# Binder contacts at a loop and strand of a bacterial phosphoesterase

A phenylalanine, flanked by a leucine and a proline, sits in a loop of the target, a bacterial phosphoesterase. The surrounding site includes a helix and strands bearing charged side chains. Every structure and binding effect described here is predicted by computation, not measured.

Target sequence: MHILVVSDSHGNTSNLKEAMLRHPEITRVLHCGDGEADIVALSAAYPSVRFDAVRGNCDLGALFPLRRLLRIAGRRIFMTHGHSYGTKYGVELLLERGRKDRADVVLFGHTHRRLIERQDGILLVNPGSIEGRFPARMATYVVLDLGDGVVTAEGYEL

Starting minibinder, 87 residues: MSIKEEKAKIILQYLKELLAKLQGTPYTPETEYLIKIIRFLIQQMKFFQEEDEDDDDDDEDEEEMLKTVRKYIKKVKKQFKKLQGKS

Predicted structure:
């Protein structure tokens, strides 16, 4: 099973749509925050795609939770934007939370910098920003593979 | 019908009733956005109902999903009341 992971869309639905079109077999999208209106709009446009999201620091509507523990294909996925975990100064608090929740995957955003690392059996993923900031920063996303083996992630650029 | 299934039915009823109330109000960009949010929540509950028959996840995950949707409903109701000047 493959999952599209994005974050920090900040009103840029076009890049998120492009990522979805590049992976037409993927019907599950996880958004790590700062895209509340984008997710609401896209879910209306793509009713067969399941969107799950968390609240970012820029999400004024406050309709998504600050954190989620999802169970997908037998995997425990902890998802948060990260702004309440000090992620601009390091990932230690996120890893501590992931160990407490026995997470297989920890997803976050906020920093706009893509990260894929494995520490102590936890796959730590920040997809970067799907908005980007051309030319200074590329739009990025990640695809998770929840297949039969160890969970993996692959980074993509638009 | 299980307790979980009955709770999901109740939540869907609330969402549909709230949608009808919003659709009966004069158009504003704010009410249009709330309608989109309620339709999003309805779709989330439909995905939740479709997964339960073949899912090996424990009952705790299912209760957490219902709790999350109830929190979303409360937030939307609060925003709707503010738009009506009744907050």
């Amino acid at each position: 099973m493959h999952i599209l992971v994005v974050s920090d869309s900040h009103g840029n639905t076009s890049n998120l749509k492009e990522a979805m079109l590049r992976h037409p077999e993927i019907t599950r999208v996880l958004h790590c925050g700062d895209g509340e209106a984008d997710i609401v709009a896209l879910s209306a446009a793509y009713p067969s795609v399941r969107f799950d999201a968390v609240r970012g620091n820029c999400d004024l509507g406050a309709l998504f939770p600050l954190r989620r523990l999802l169970r997908i294909a037998g995997r425990r996925i902890f998802m948060t934007h990260g702004h309440s975990y000090g992620t601009k100064y390091g990932v230690e608090l996120l890893l501590e939370r992931g160990r407490k929740d026995r997470a297989d995957v920890v997803l976050f955003g906020h920093t706009h910098r893509r990260l894929i690392e494995r520490q102590d059996g936890i796959l730590l993923v920040n997809p970067g920003s799907i908005e980007g900031r051309f030319p200074a920063r590329m739009a990025t996303y990640v695809v998770l593979d929840l297949g039969d083996g160890v969970v993996t992630a692959e980074g993509y650029e638009l | 019908m299980s307790i979980k299934e009955e709770k999901a039915k109740i939540i869907l009823q609330y969402l549909k009733e709230l949608l009808a109330k919003l659709q009966g109000t004069p158009y504003t960009p704010e009410t249009e956005y709330l309608i989109k949010i309620i339709r999003f929540l309805i779709q989330q509950m439909k995905f939740f109902q479709e997964e339960d028959e073949d899912d090996d996840d424990d009952d705790e995950d299912e209760e957490e999903m219902l709790k999350t949707v109830r929190k979303y409903i409360k937030k939307v109701k609060k925003q709707f009341k503010k738009l009506q000047g009744k907050s």

Each candidate is made from the best design so far, the parent, and compared with it. Edits always refer to the binder. The starting design has no reliably modelled position on the target.

## Binder helix 2 and its neighbours in helix 3

The first candidate combines F40L and Q44M in helix 2 and is predicted to bind more weakly. It shrinks an aromatic side chain and removes an amide, but neither it nor the parent docks reliably, so contacts cannot explain the loss.

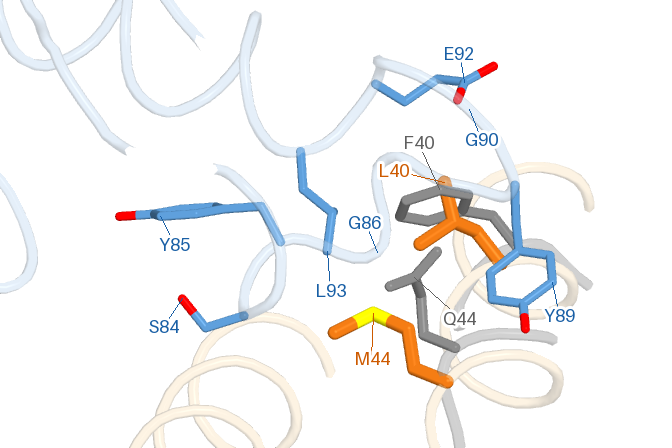
F40L and Q44M near target Tyr85, Tyr89 and Leu93, with the old binder laid onto the new pose (old side chains gray, new ones orange, target residues blue). Here and below, any dashes link polar atoms that lie close in one sampled model; the discussion ignores those that don't recur across predictions.

With I37F and F47E in helix 2 and K75R in helix 3, predicted binding is weaker. The placement stays uncertain, and the effects of added bulk and altered charge cannot be separated.

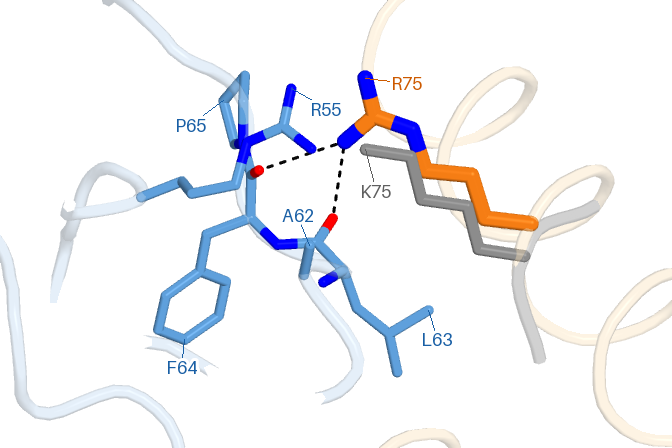
K75R with target Arg55, Ala62, Leu63, Phe64 and Pro65.

F47Y alone leaves predicted binding about unchanged. Tyrosine keeps the aromatic ring and adds a hydroxyl, which does not settle the binder into a definite position.

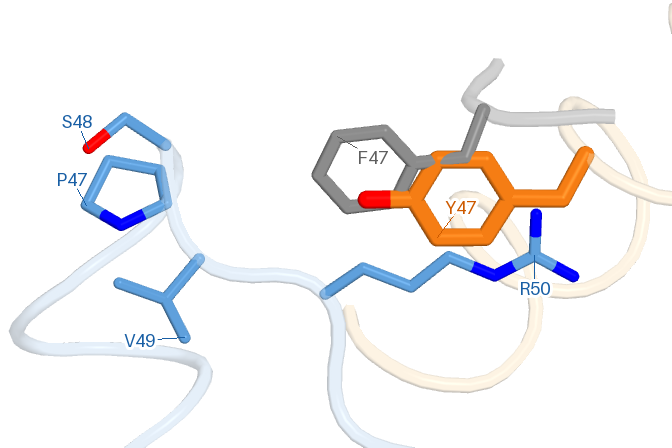
F47Y beside target Pro47, Ser48, Val49 and Arg50.

A candidate carrying F47M and, in helix 3, D61N is predicted to bind more weakly. It gives up a ring and a negative charge, and again has no dependable contacts to interpret.

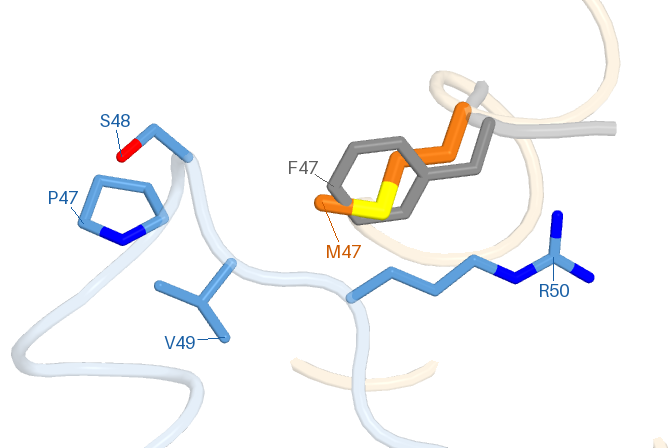
F47M beside target Pro47, Ser48, Val49 and Arg50.

Pairing F47I with the helix 3 edit Y72H also weakens predicted binding. A branched aliphatic chain replaces one ring and a smaller, more polar ring replaces the other, with the docking still unresolved.

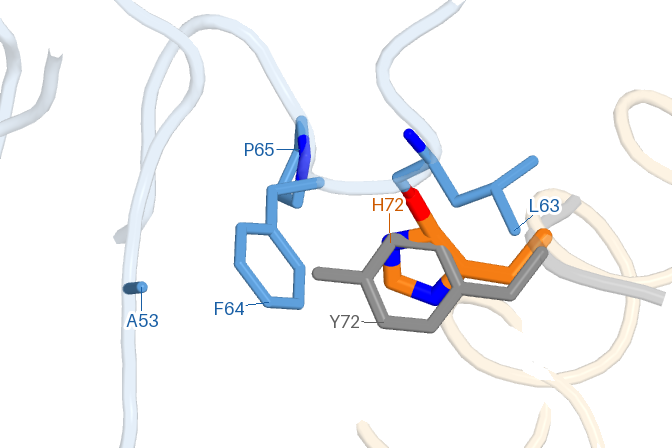
Y72H with target Ala53, Leu63, Phe64 and Pro65.

F47V with V76A, in helix 3, is predicted to bind more weakly. Both edits remove hydrophobic bulk, though without a trustworthy pose it is unclear whether this affects the interface or the binder's own fold.

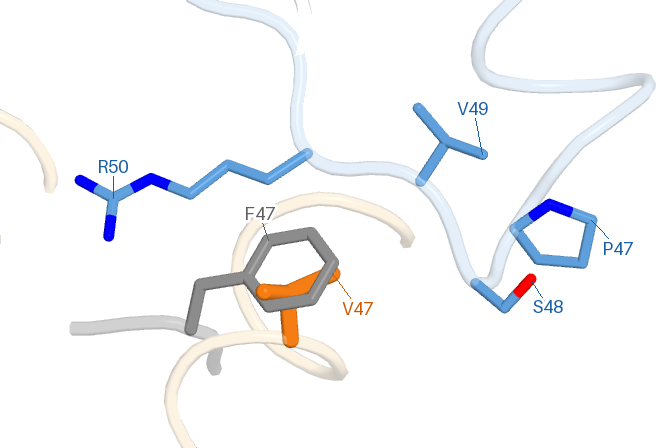
F47V beside target Pro47, Ser48, Val49 and Arg50.

For Q43W in helix 2 together with D61N, the prediction is weaker binding, and the placement remains uncertain. Both candidates containing D61N fare worse, but neither isolates it. The starting design is still the parent.

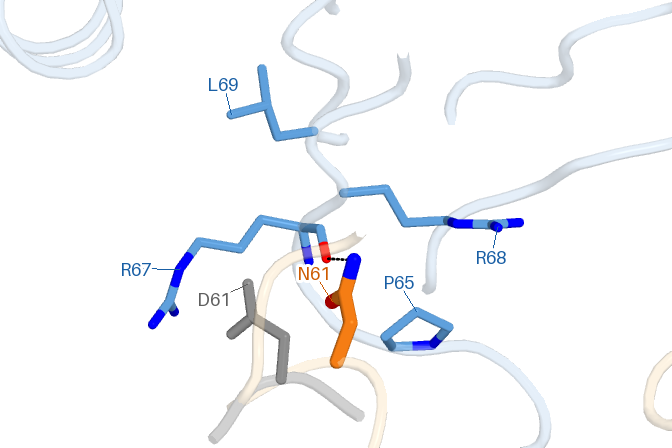
D61N near target Pro65, Arg67, Arg68 and Leu69, with the old binder laid onto the new pose.

## The target loop around Leu63

Y72Q, a single edit in helix 3, is predicted to bind far more tightly. The binder now has a well-defined pose, in which its Gln72 rests against target Leu63 and hydrogen-bonds to that residue's backbone. Loops often leave backbone groups free to pair, and a slim, flexible amide plausibly reaches them better than a ring does. This candidate becomes the parent.

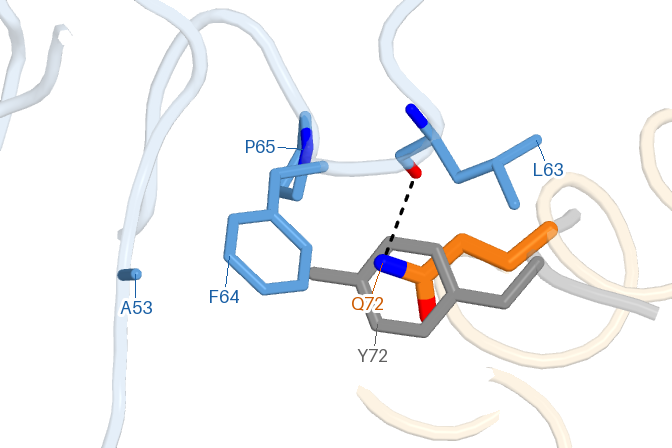
Y72Q with target Ala53, Leu63, Phe64 and Pro65.

## The target helix and the strand around Arg50

The combination of F40N, F47D and the loop edit D57E is predicted to bind far more weakly. In the parent, binder Phe40 lies against target Ile39, Ser43 and Phe64, binder Phe47 covers target Val49 and Arg50, and binder Asp57 forms a salt bridge with target Arg71. The candidate loses its defined pose. Replacing both rings with small polar groups probably removes needed nonpolar contact, although no edit is tested alone.

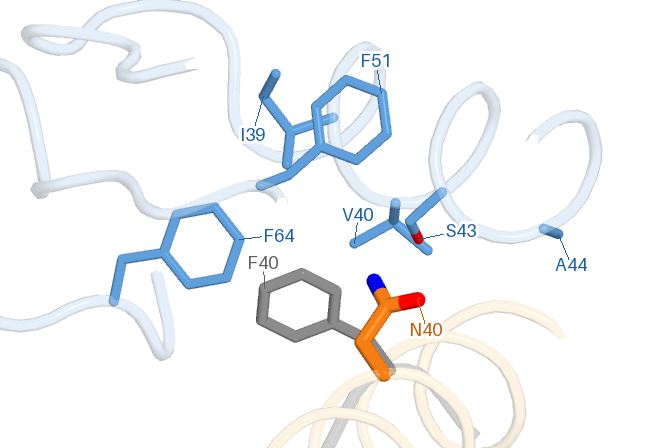
F40N with target Ile39, Val40, Ser43 and Phe64, the candidate laid onto the parent's pose.

Predicted binding is also far weaker with F47E and the helix 3 edit Q79V, and the docking becomes unreliable. The parent's Gln79 only grazes target Gly61 and Leu63, which makes the loss of its Phe47 the likelier cause. Glutamate could in principle pair with target Arg50, but offers little to the nonpolar Val49.

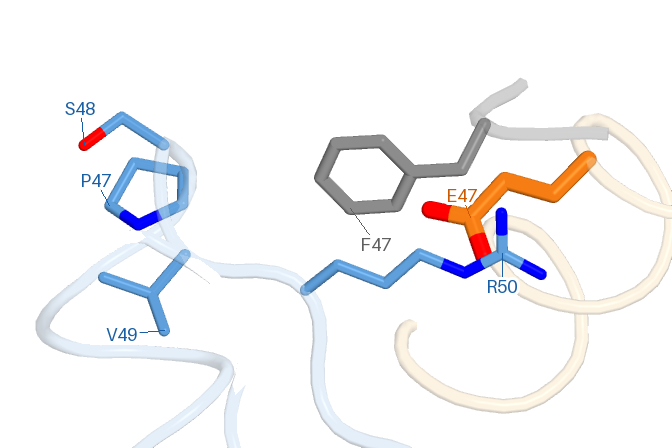
F47E beside target Pro47, Ser48, Val49 and Arg50.

K36E in helix 2 and D57G in the loop together make little difference to predicted binding. Binder residue 36 merely brushes target Val40 with either charge. Glycine at 57 gives up the salt bridge to target Arg71 and keeps only marginal contact, suggesting that this peripheral pairing is dispensable. The Y72Q design remains the parent.

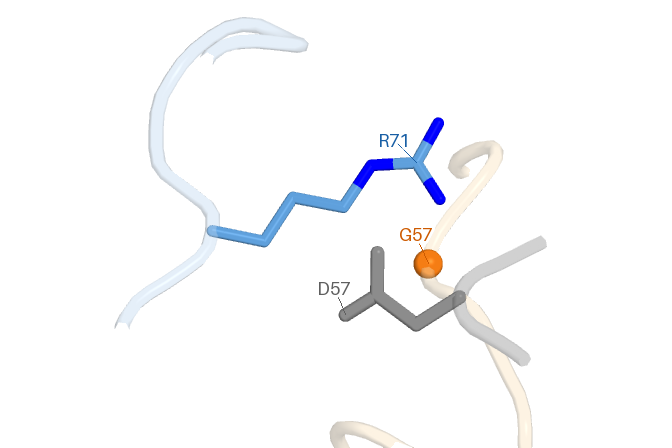
D57G with target Arg71.

## The target stretch from Leu63 to Leu69

The candidate with L41Y in helix 2, E51D in the loop and T68F in helix 3 is predicted to bind more tightly. Binder Leu41 has no consistent target contact, whereas Tyr41 hydrogen-bonds to the backbone of target Leu63. Binder Thr68 meets only target Pro65, while Phe68 spans Leu63, Phe64 and Pro65, a nonpolar patch suited to a broad ring. Binder Asp51 keeps the salt bridge to target Arg50.

The pose also shifts. Binder Asp61 gains a salt bridge to target Arg68 and a hydrogen bond to the backbone of target Leu69. Binder Tyr33 lets go of target Glu36 and Ala37, and binder Asp57 no longer lies against target Arg71. The gain cannot be assigned to any one edit, and all three pass into the new parent.

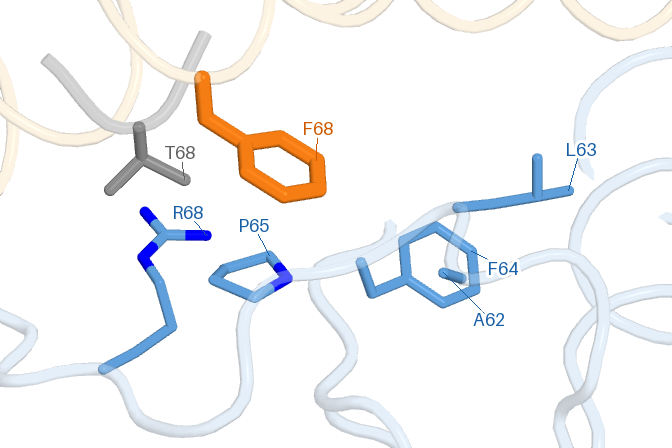
T68F with target Ala62, Leu63, Phe64, Pro65 and Arg68.

With D51W and D61W, the binder is predicted to bind far more weakly. Its Trp51 only skims target Arg50 and Arg71. Its Trp61 lies against target Leu69, Leu70 and Arg76, without aspartate's bond to the Leu69 backbone. The salt bridges from these positions to target Arg50 and Arg68 disappear, as does the contact of binder Met65 with target Pro65. A restored bridge from binder Asp57 to target Arg71 does not compensate. These arginines appear to favor acidic partners over added bulk.

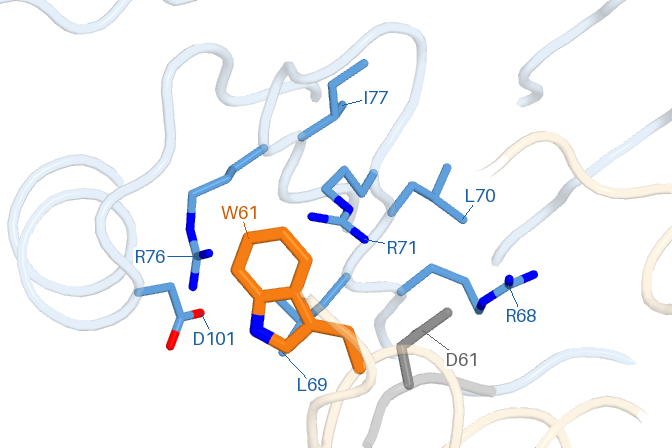
D61W with target Arg68, Leu69, Leu70, Arg71 and Arg76.

## The target segment from Ser43 to Asp52

Q44S alone, in helix 2, weakens predicted binding. The parent's Gln44 hydrogen-bonds to target Asp52 and the backbone of target Phe51, while serine makes no lasting contact, probably because it is too short. Binder Asp61 also loses its bond to the target Leu69 backbone. New contacts from binder Asp61 to target Leu70 and from binder Glu62 to target Arg50 do not make up the difference.

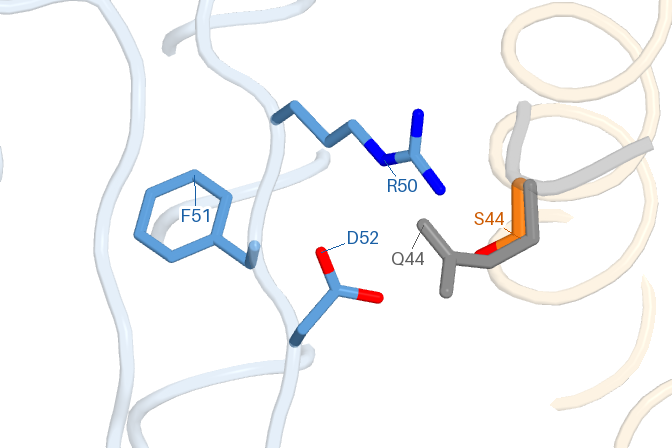
Q44S with target Arg50, Phe51 and Asp52.

I37L with F47K, both in helix 2, is predicted to bind far more weakly. In the parent, binder Ile37 touches target Leu63 and binder Phe47 covers target Val49 and Arg50. The candidate cannot be placed reliably. Lysine removes the ring and may be repelled by Arg50, though the altered shape at position 37 could also contribute.

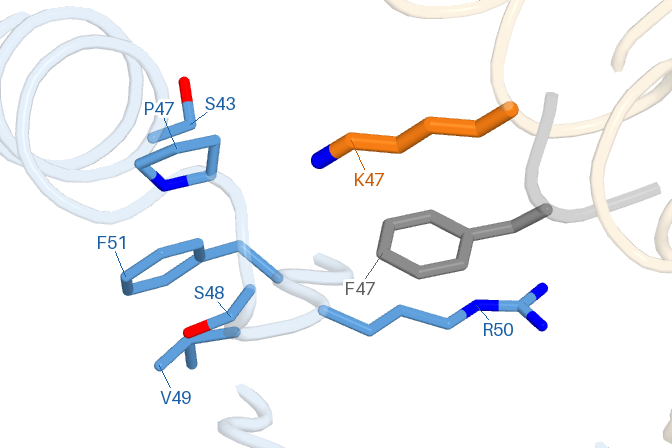
F47K with target Ser43, Pro47, Val49, Arg50 and Phe51.

Q43R and F47W, also in helix 2, yield a candidate predicted to bind more tightly. Binder Gln43 hardly reaches target Pro47, whereas the longer Arg43 lies along target Ser43 and Pro47 and hydrogen-bonds to the serine's side chain and backbone. Binder Trp47 keeps the contact with target Val49 and Arg50 using a larger ring. Either edit may supply the gain.

Elsewhere, binder Tyr33 meets target Val40, binder Lys36 meets target Ala44, and binder Gln72 bonds to the backbone of target Ala62. Binder Phe40 loses target Ile39, and binder Met65 loses target Pro65. Both edits are kept.

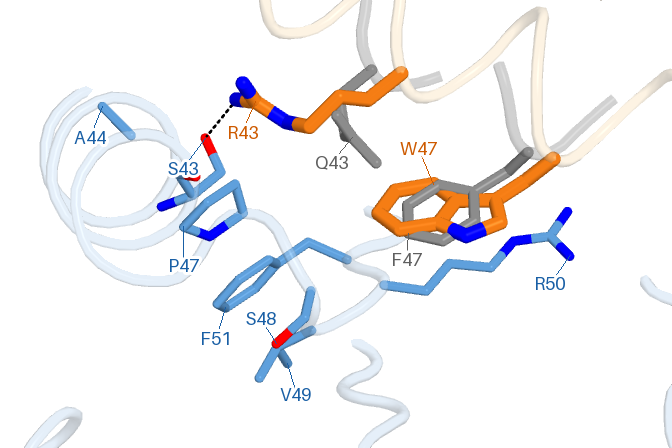
Q43R and F47W with target Ser43, Pro47, Val49 and Arg50.

## The whole interface

The last candidate is the best overall. It carries L41Y, Q43R, F47W, E51D, T68F and Y72Q, has a confidently modelled interface, and is predicted to bind far more tightly than the starting design.

Final sequence: MSIKEEKAKIILQYLKELLAKLQGTPYTPETEYLIKIIRFYIRQMKWFQEDDEDDDDDDEDEEEMLKFVRKQIKKVKKQFKKLQGKS

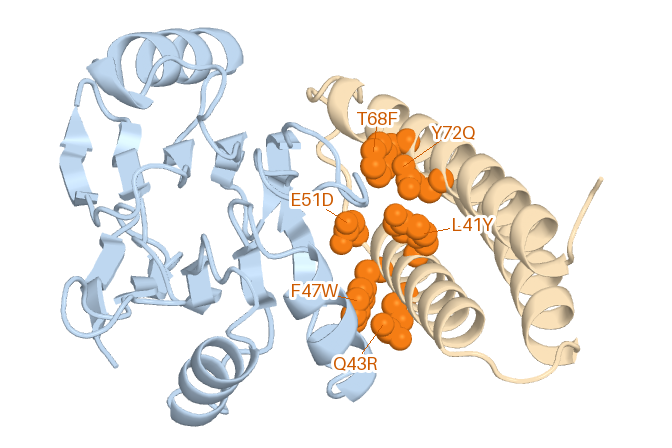
The final complex, with the target pale blue, the binder pale orange and side chains that differ from the start as orange spheres.

The predictions favor polar side chains long enough to reach the target's backbone. Binder Tyr41, Gln72 and Lys75 bond to the target loop from Gly61 to Leu63, Gln44 to target Phe51, and Arg43 to target Ser43. The glutamines have the clearest support, since each is tested by a single edit.

They also favor aromatic rings at binder positions 40, 47 and 68, facing target Phe64, the Val49 and Arg50 pair, and the Leu63 to Pro65 patch, respectively. Aspartates at binder positions 51 and 61 complement target Arg50 and Arg68, while positions 36 and 57 appear tolerant.

The changes to avoid are a return to tyrosine at 72 and shortening Gln44 to serine. On the less direct evidence of combined edits, the predictions also argue against a small polar residue at 40, a charged or other nonaromatic residue at 47, and bulky neutral replacements for the aspartates at 51 and 61.